# Fitting a nanobody to a charged, helical surface

A protein surface that mixes charged and aromatic side chains poses an awkward chemical problem. A binder gains by covering the nonpolar parts, but any charge it buries needs a partner to replace the lost water. Here a nanobody faced such a surface on maestro heat-like repeat-containing protein family member 7. All structures and effects on binding were computed, not measured.

The target sequence: MDAVLWYKKGNIKETVHSVLLPLLFHMSDETPSVAQASGEALVACAKFLKWKELKQRAREEYIAAIRRCLLHQDKRTVEGYLWQSLPYLKDSQTSIRCEAVTFISEPNPRVPLWALPWQQ

The starting nanobody: QVQLVESGGGLVQSGDSLRLSCTASGRSIIDMSMGWYRQAPGKRRELVADITMFDNTDYADSVKGRFTISRDNTKDTVYLQMNSLKPEDTAVYYCNALVYFSDEDYWGKGTQVTVSS

Folding the sequences together gives this model.
């Protein structure tokens, strides 16, 4: 049971937001049990955030739609996801490296491609 | 917790330059978006300039070409170079920092800039 204090919900909300991108990438984990657990955790996070569209797309395991949900957030949030994705370009798993490249390369209206650290 | 301290404000004449500094303590600024806002008496606080964690900058139309925002992550400091100051630039200038995914911004206490004609 998650004991969320009403006056501290913002800190917990920040933590939940901070794990959405890692969970999305690990839905493509080479280990099937990790991929399944990541998808289930993403549904639970979306439920906590009351984010109906994300919850629906996560239940469908529709990775491209989940990625679009994250990239269509406000500019500062999308910048946070893009910052988090950079280390995954060197992940040991090819599937996760591919997801990171796809995430960073996908056109979005918030952060222009030229604004990213393209030389990493 | 992040604390922001502004400095560099003062009284200057039209056409002069000032450089504002904002130093953060409590955590590194490397993953923060930071900015300068200003508020004149009786007016809304308005964005002057911001700089993202990727070093992308944006400016209010009224200051483009005159003001430059920059950051020095090694000193945890963001700067606003204000050139060709005008009386309408008179305001309290506030430093702002956003840690991504946060519900709330961090704000400094502000520094007064007064430009006399």
């Amino acid at each position: 049971m998650d004991a969320v204090l009403w006056y501290k919900k913002g800190n917990i909300k920040e933590t939940v937001h901070s794990v959405l991108l890692p969970l999305l990438f690990h839905m493509s984990d080479e280990t099937p049990s990790v991929a399944q657990a990541s998808g289930e955790a993403l549904v639970a996070c979306a439920k906590f955030l009351k984010w109906k569209e994300l919850k629906q797309r996560a239940r469908e395991e529709y990775i491209a739609a989940i990625r679009r949900c994250l990239l269509h957030q406000d500019k500062r949030t999308v910048e946070g996801y893009l910052w988090q994705s950079l280390p995954y370009l060197k992940d040991s798993q090819t599937s996760i490296r591919c997801e990171a490249v796809t995430f960073i390369s996908e056109p979005n209206p918030r952060v222009p491609l030229w604004a990213l650290p393209w030389q990493q | 917790q992040v604390q922001l301290v502004e400095s560099g404000g003062g009284l200057v004449q039209s056409g002069d330059s000032l450089r504002l500094s904002c130093t953060a303590s409590g955590r590194s600024i490397i993953d923060m978006s930071m900015g300068w806002y200003r508020q004149a008496p009786g007016k809304r606080r308005e964005l002057v300039a911001d700089i993202t964690m990727f070093d992308n900058t944006d400016y209010a139309d009224s200051v483009k070409g005159r003001f430059t925002i920059s950051r020095d992550n090694t000193k945890d400091t963001v700067y606003l170079q204000m050139n060709s100051l005008k009386p309408e630039d008179t305001a309290v200038y506030y430093c702002n920092a956003l840690v991504y995914f946060s519900d709330e911004d961090y704000w400094g206490k502000g520094t007064q800039v007064t430009v006399s004609s």

Numbering is sequential along each chain, with no antibody scheme. Every change was made in the nanobody's binding loops, CDR1 to CDR3, and each trial was compared with the parent sequence, meaning the best design so far.

## CDR3 and the target's helices

The first trial put isoleucine in place of Leu98, which rested against the target's Arg76, and histidine in place of Asp103, which formed a salt bridge with target Lys13 and a backbone hydrogen bond to Glu14. Predicted binding was diminished. The variant could not be placed reliably on the target, though losing the negative charge beside Lys13 may have contributed.

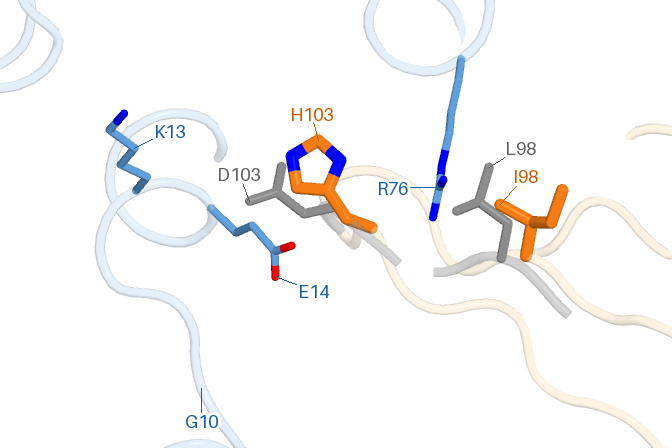
Isoleucine in place of Leu98 and histidine in place of Asp103, with old side chains gray, new ones orange, and target residues including Lys13, Glu14 and Arg76 blue. Throughout, dashed lines are the polar contacts of just the one model drawn; the description keeps to bonds found in a majority of the models.

Next came tyrosine in place of Ser102, which hydrogen-bonded to the target's Glu14, and asparagine in place of Asp105, a salt-bridge partner of its Arg76. Modelled affinity slipped, and no dependable structure emerged. Either the added bulk or the lost charge could have been responsible.

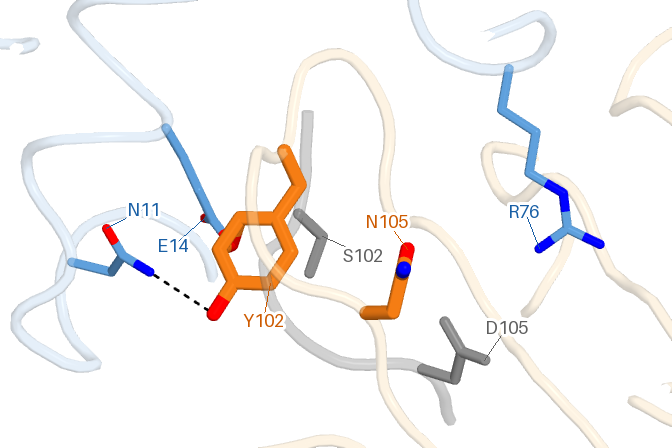
Tyrosine in place of Ser102 and asparagine in place of Asp105, near target Asn11, Glu14 and Arg76.

Leucine in place of Ile30 was paired with histidine in place of Phe101. Ile30 touched the target's Trp83, while Phe101 sat in a pocket lined by target Glu14, His17, Ser18, Thr77, Gly80, Tyr81 and Gln84. The prediction placed this pair below the parent sequence and left its position uncertain. A smaller, more polar ring plausibly suited the pocket less well.

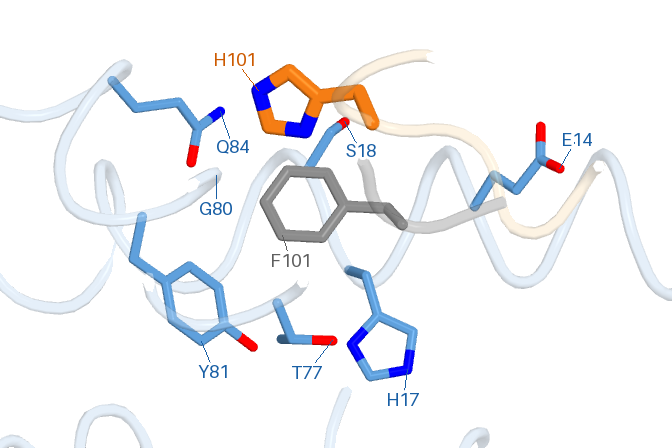
Histidine in place of Phe101, laid onto the parent's pose among target Glu14, His17, Tyr81 and Gln84.

Arginine in place of Val99 altered a residue with no steady target contact. This variant's affinity was estimated to be higher than the parent's, and it became the parent sequence. Arg99 only grazed the target's Glu14 and Arg76, and the binder's Asp103 lost its backbone hydrogen bond to Glu14. Those contacts hardly explained the gain, although longer-range attraction to the glutamate was a possibility.

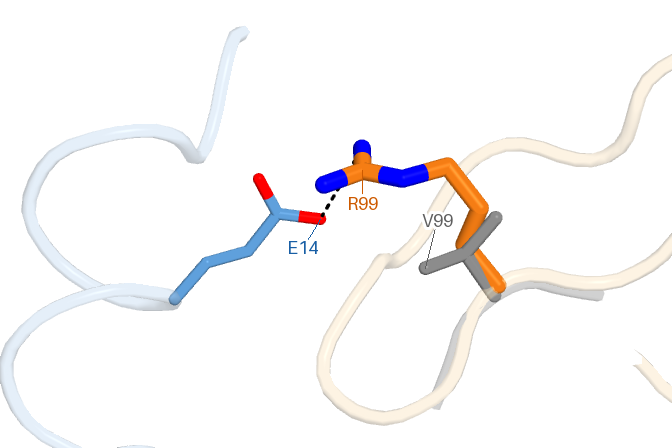
Arginine in place of Val99, beside target Glu14.

## Around the target's Gly80 and Trp83

One trial combined leucine in place of Phe54, glutamine in place of Leu98 and leucine in place of Tyr100. On the target, Phe54 covered Glu79, Leu82, Trp83, Leu116 and Pro117, Leu98 met Arg76, and Tyr100 lay against Arg76 and Gly80. The changes seemed to leave predicted affinity intact, and were not kept.

Leu54 retained the target's Glu79, Trp83 and Pro117, Gln98 hydrogen-bonded to Arg76, and Leu100 touched Gly80 and Trp83. The binder's Thr52 and Asn56 gained hydrogen bonds to Glu79, while Phe101 lost touch with Gly80. New polar contacts may have offset the reduced packing.

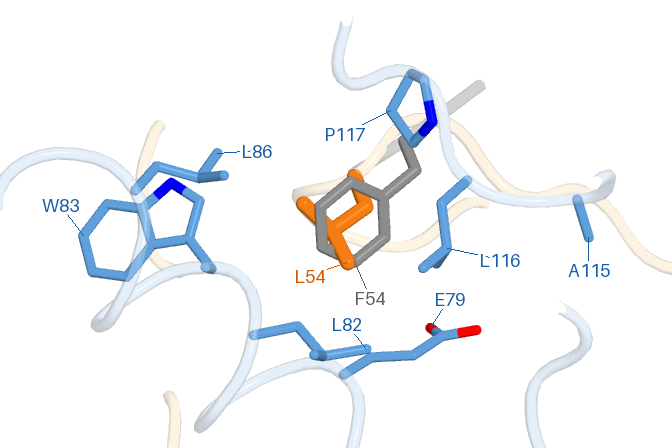
Leucine in place of Phe54, near target Glu79, Leu82, Trp83 and Pro117.

Tryptophan was then examined in place of both Asp31, which leaned on the target's Trp83, and Glu104, which brushed its Lys8. Computed binding was sharply diminished, with no trustworthy arrangement of the complex. Large rings may have been hard to accommodate, or the acidic groups may have been useful.

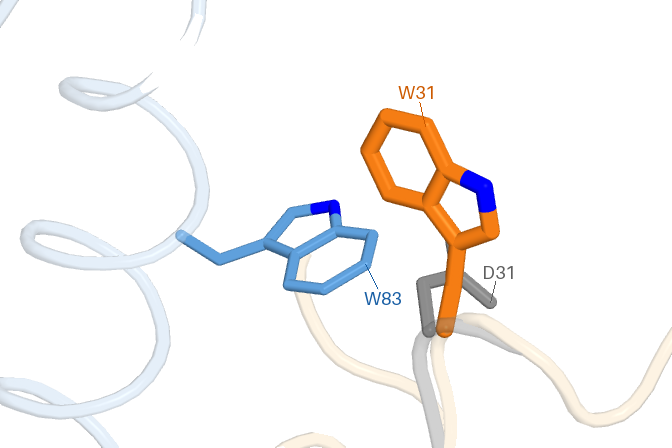
Tryptophan in place of Asp31, laid onto the parent's pose beside target Trp83.

Serine in place of Asn56 came with proline in place of Tyr100. Asn56 had touched the target's Ala115 and hydrogen-bonded to its backbone, while Tyr100 lay on target Arg76 and Gly80. Predicted affinity climbed, and both changes were carried forward.

Ser56 still touched Ala115 and Pro100 still covered Gly80, so the gain was not explained by new contacts. Proline restricts the backbone and might have steadied CDR3, but its effect was not separated from the serine's.

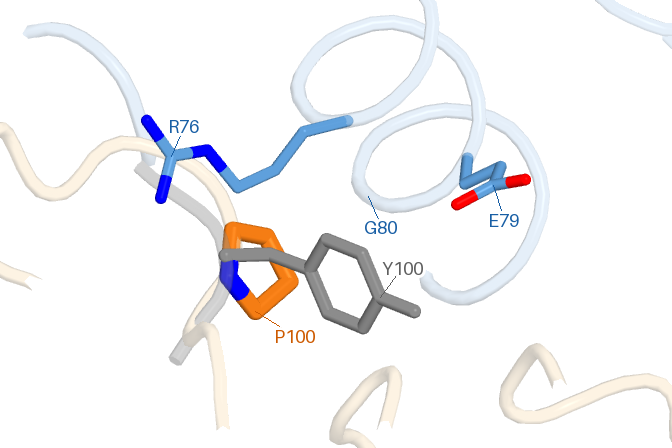
Proline in place of Tyr100, with target Arg76, Glu79 and Gly80.

## The target's Arg76 and Glu79

Lysine in place of Leu98 and arginine in place of Glu104 both concerned the target's Arg76, which the leucine pressed against and the glutamate scarcely reached. The calculation placed the variant above the parent sequence, which it replaced. Arg104 made a hydrogen bond to Arg76 through its own backbone, and Lys98 lay against Arg76 despite their shared positive charge. The new bond may have outweighed the repulsion, but charge alone would have suggested the opposite result.

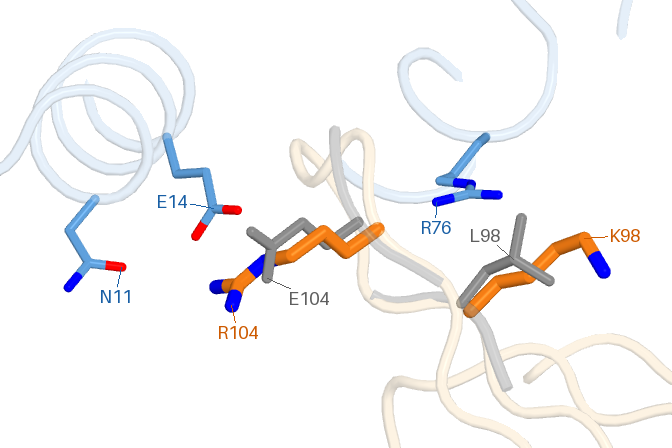
Lysine in place of Leu98 and arginine in place of Glu104, near target Asn11, Glu14 and Arg76.

The following trial put serine in place of Thr52, leucine in place of Phe54 and glutamine in place of Lys98. Thr52 had touched the target's Glu79 and Lys98 its Arg76, while Phe54 spanned target Glu79, Leu82, Trp83 and Leu116 through Trp118. Affinity was estimated to be lower than the parent's.

Gln98 hydrogen-bonded to Arg76, but Ser52 hardly reached Glu79 and Leu54 missed Leu116 and Pro117. The binder also lost Ser33's hydrogen bond to Glu79, Ser56's contact with Ala115 and Ser102's backbone bond to Arg76, suggesting a general loosening.

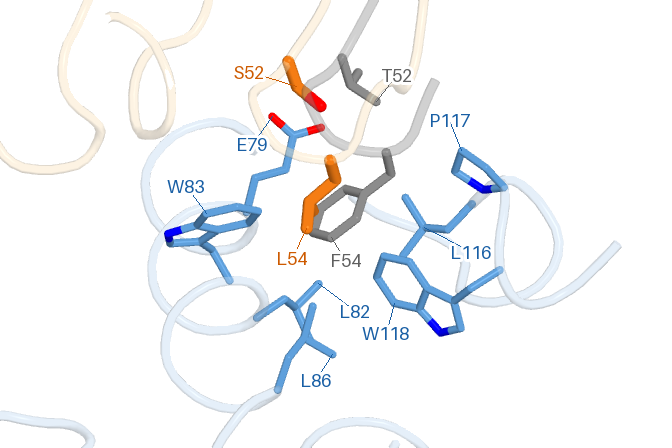
Serine in place of Thr52 and leucine in place of Phe54, near target Glu79, Leu82, Trp83 and Trp118.

Serine in place of Thr52 and leucine in place of Phe54 were tried again, now with isoleucine in place of Ser33, a hydrogen-bond partner of the target's Glu79. This combination seemed to enhance modelled affinity and became the parent sequence.

Ile33 and Ser52 settled against target Arg76, Ser52 and Ser56 hydrogen-bonded to Glu79, and Leu54 reached everything the phenylalanine had. The binder's Asp50 and Asp58 gained salt bridges to target Arg76 and Lys75, respectively. In exchange, Ser56 left Ala115, and Arg76 lost its packing with Lys98 and its bond to Ser102's backbone. Since this variant differed from the previous one only at positions 33 and 98, gaining isoleucine, keeping lysine or both apparently allowed better charge pairing.

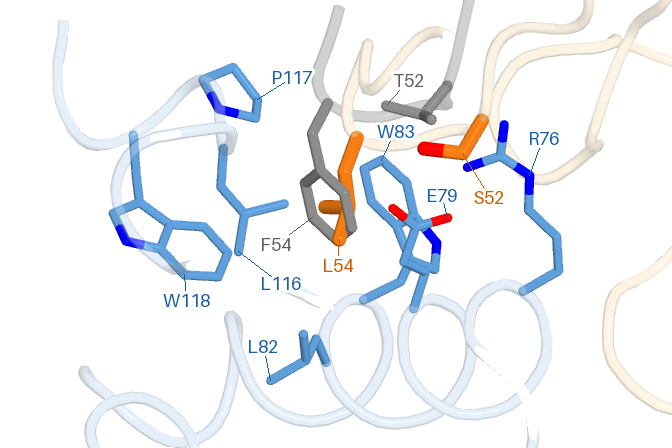
Serine in place of Thr52 and leucine in place of Phe54, with target Arg76, Glu79, Trp83 and Pro117.

## The rim and the pocket

Valine in place of Ile30, leucine in place of Asp55 and glutamate in place of Asp103 were examined together. Ile30 rested on the target's Trp83, while Asp55 and Asp103 only skimmed its Pro117 and Lys13, respectively. Predicted binding was essentially unaffected, so the parent sequence stayed.

Val30 held on to Trp83, Leu55 lay against Pro117 and Glu103 formed a salt bridge with Lys13. The binder's Arg104 also hydrogen-bonded to the backbone of target Trp6 and Tyr7. Such peripheral contacts may have only repaid their cost in lost hydration and flexibility.

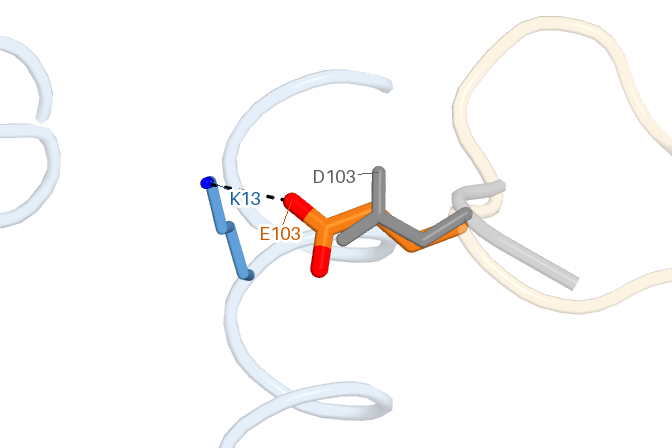
Glutamate in place of Asp103, beside target Lys13.

Leucine in place of Asp31 and asparagine in place of Phe101 altered, respectively, a contact with the target's Trp83 and the ring in the pocket by its His17 and Tyr81. Expected affinity fell steeply, and the binding geometry was left in doubt. A small amide was probably a poor substitute for the ring, though losing Asp31 could also have mattered.

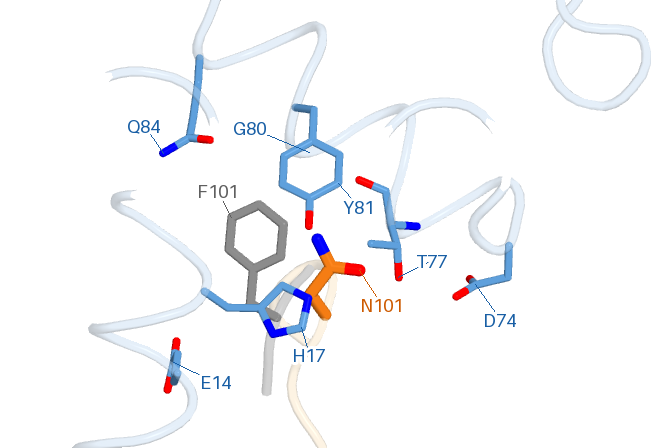
Asparagine in place of Phe101, laid onto the parent's pose among target His17, Thr77, Tyr81 and Gln84.

Another trial put tryptophan in place of both Ile33 and Asp103, with lysine in place of Met53. On the target, Ile33 met Arg76, Met53 lay across Glu79 and Trp83, and Asp103 grazed Lys13. The prediction placed this variant far below the parent sequence, without a reliable complex to inspect. Crowding near Arg76 or a charge against Trp83 were possible causes.

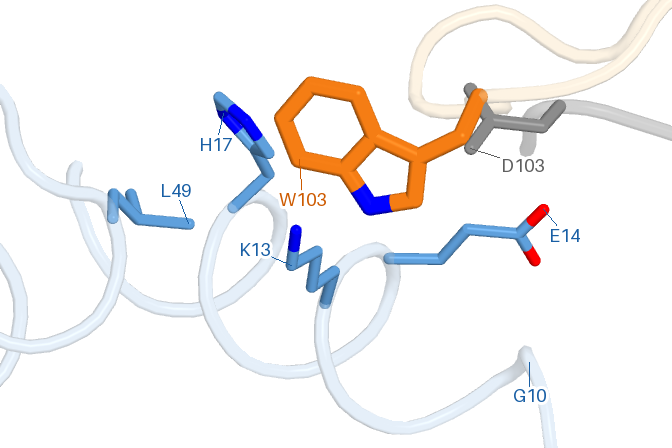
Tryptophan in place of Asp103, near target Lys13, Glu14 and His17.

Threonine in place of Ser52, which contacted the target's Arg76 and Glu79, was paired with valine in place of the pocket residue Phe101. Affinity was estimated to be far lower than the parent's.

Thr52 kept the serine's contacts, but Val101 reached only target His17 and Thr77. The binder's Met53 also lost Glu79, Leu54 lost Leu82, and Asp58 lost a salt bridge to Arg76. An underfilled pocket looked the likelier cause, although neither change was tested alone.

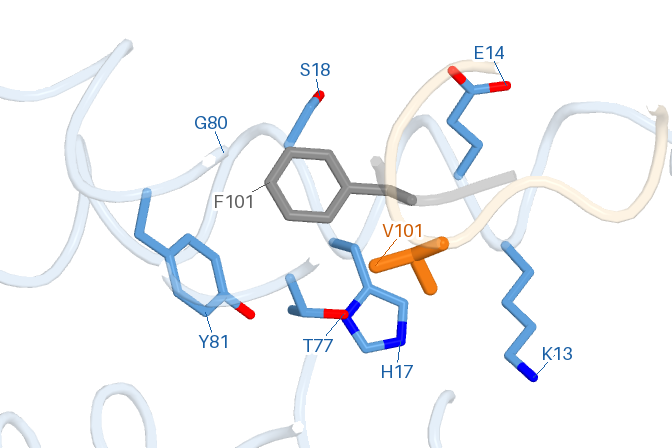
Valine in place of Phe101, among target Glu14, His17, Thr77 and Tyr81.

## CDR1 and its neighboring loops

Serine in place of Ile30 and threonine in place of Ile33 put hydroxyl groups where hydrocarbon had met the target's Trp83 and Arg76. The pair seemed to diminish computed affinity greatly. Both new side chains made only glancing contact, the binder's Ser52 came away from Arg76, and Ser52 and Ser56 lost their hydrogen bonds to target Glu79. Nonpolar packing by CDR1 may have been holding CDR2 in position.

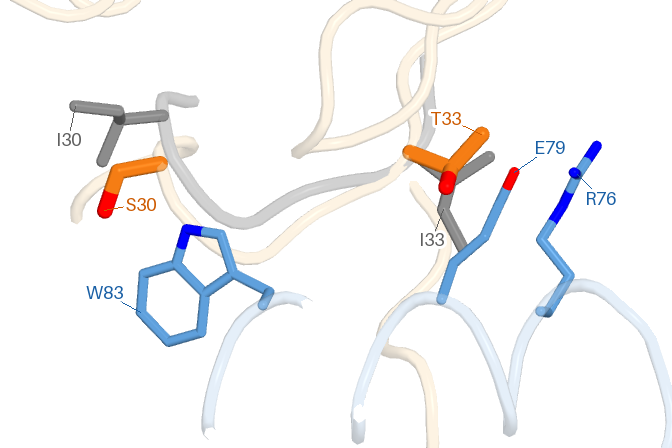
Serine in place of Ile30 and threonine in place of Ile33, near target Arg76, Glu79 and Trp83.

Leucine in place of Ile33, asparagine in place of Ser56 and tyrosine in place of Phe101 were examined as a set. Ile33 had rested on the target's Arg76, Ser56 had bonded to its Glu79, and Phe101 had filled the pocket. Predicted binding was greatly diminished.

The contacts did little to explain this. Leu33 and Asn56 kept those partners, and Tyr101 retained the pocket contacts while adding hydrogen bonds to target Gln84 and the backbone of Gly80 and Tyr81. The binder's Ser52 did lose touch with Arg76, and burying a hydroxyl may have cost more than its bonds returned.

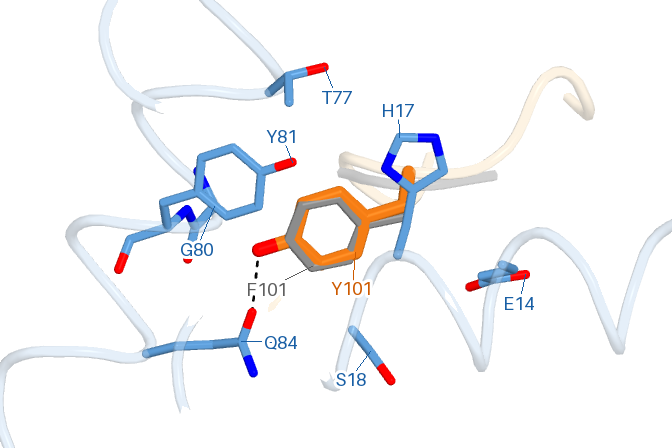
Tyrosine in place of Phe101, among target His17, Gly80, Tyr81 and Gln84.

## The whole interface

The best design carried Ile33, Ser52, Leu54, Ser56, Lys98, Arg99, Pro100 and Arg104. It was predicted to bind far better than the starting nanobody, with a confidently modelled interface.

Its sequence: QVQLVESGGGLVQSGDSLRLSCTASGRSIIDMIMGWYRQAPGKRRELVADISMLDSTDYADSVKGRFTISRDNTKDTVYLQMNSLKPEDTAVYYCNAKRPFSDRDYWGKGTQVTVSS

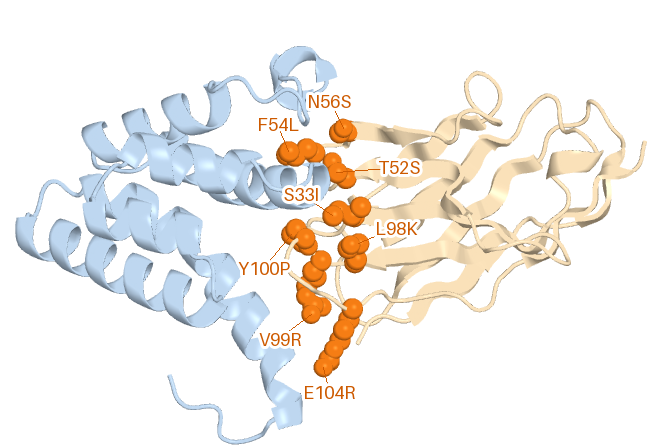
The final complex, with the target pale blue, the binder pale orange and side chains that differ from the start as orange spheres.

The predictions favored phenylalanine at binder position 101, in the pocket by the target's His17 and Tyr81. Beside it they favored proline at 100 over Gly80 and arginine at 99, the only change tested alone, which ended in a salt bridge with target Glu14. The target's Trp83 was covered by nonpolar side chains at binder positions 30, 53 and 54, along with Asp31.

At the target's charged patch, the favored binder set Ile33 against Arg76, offered hydroxyls at 52 and 56 to Glu79, and paired Asp50 and Asp58 with Arg76, with Asp58 also reaching Lys75. The changes to avoid, all judged in combinations, were replacing Phe101, putting small polar residues at 30 and 33, and putting bulky nonpolar ones at 31. Extra contacts alone did not reliably improve predicted binding.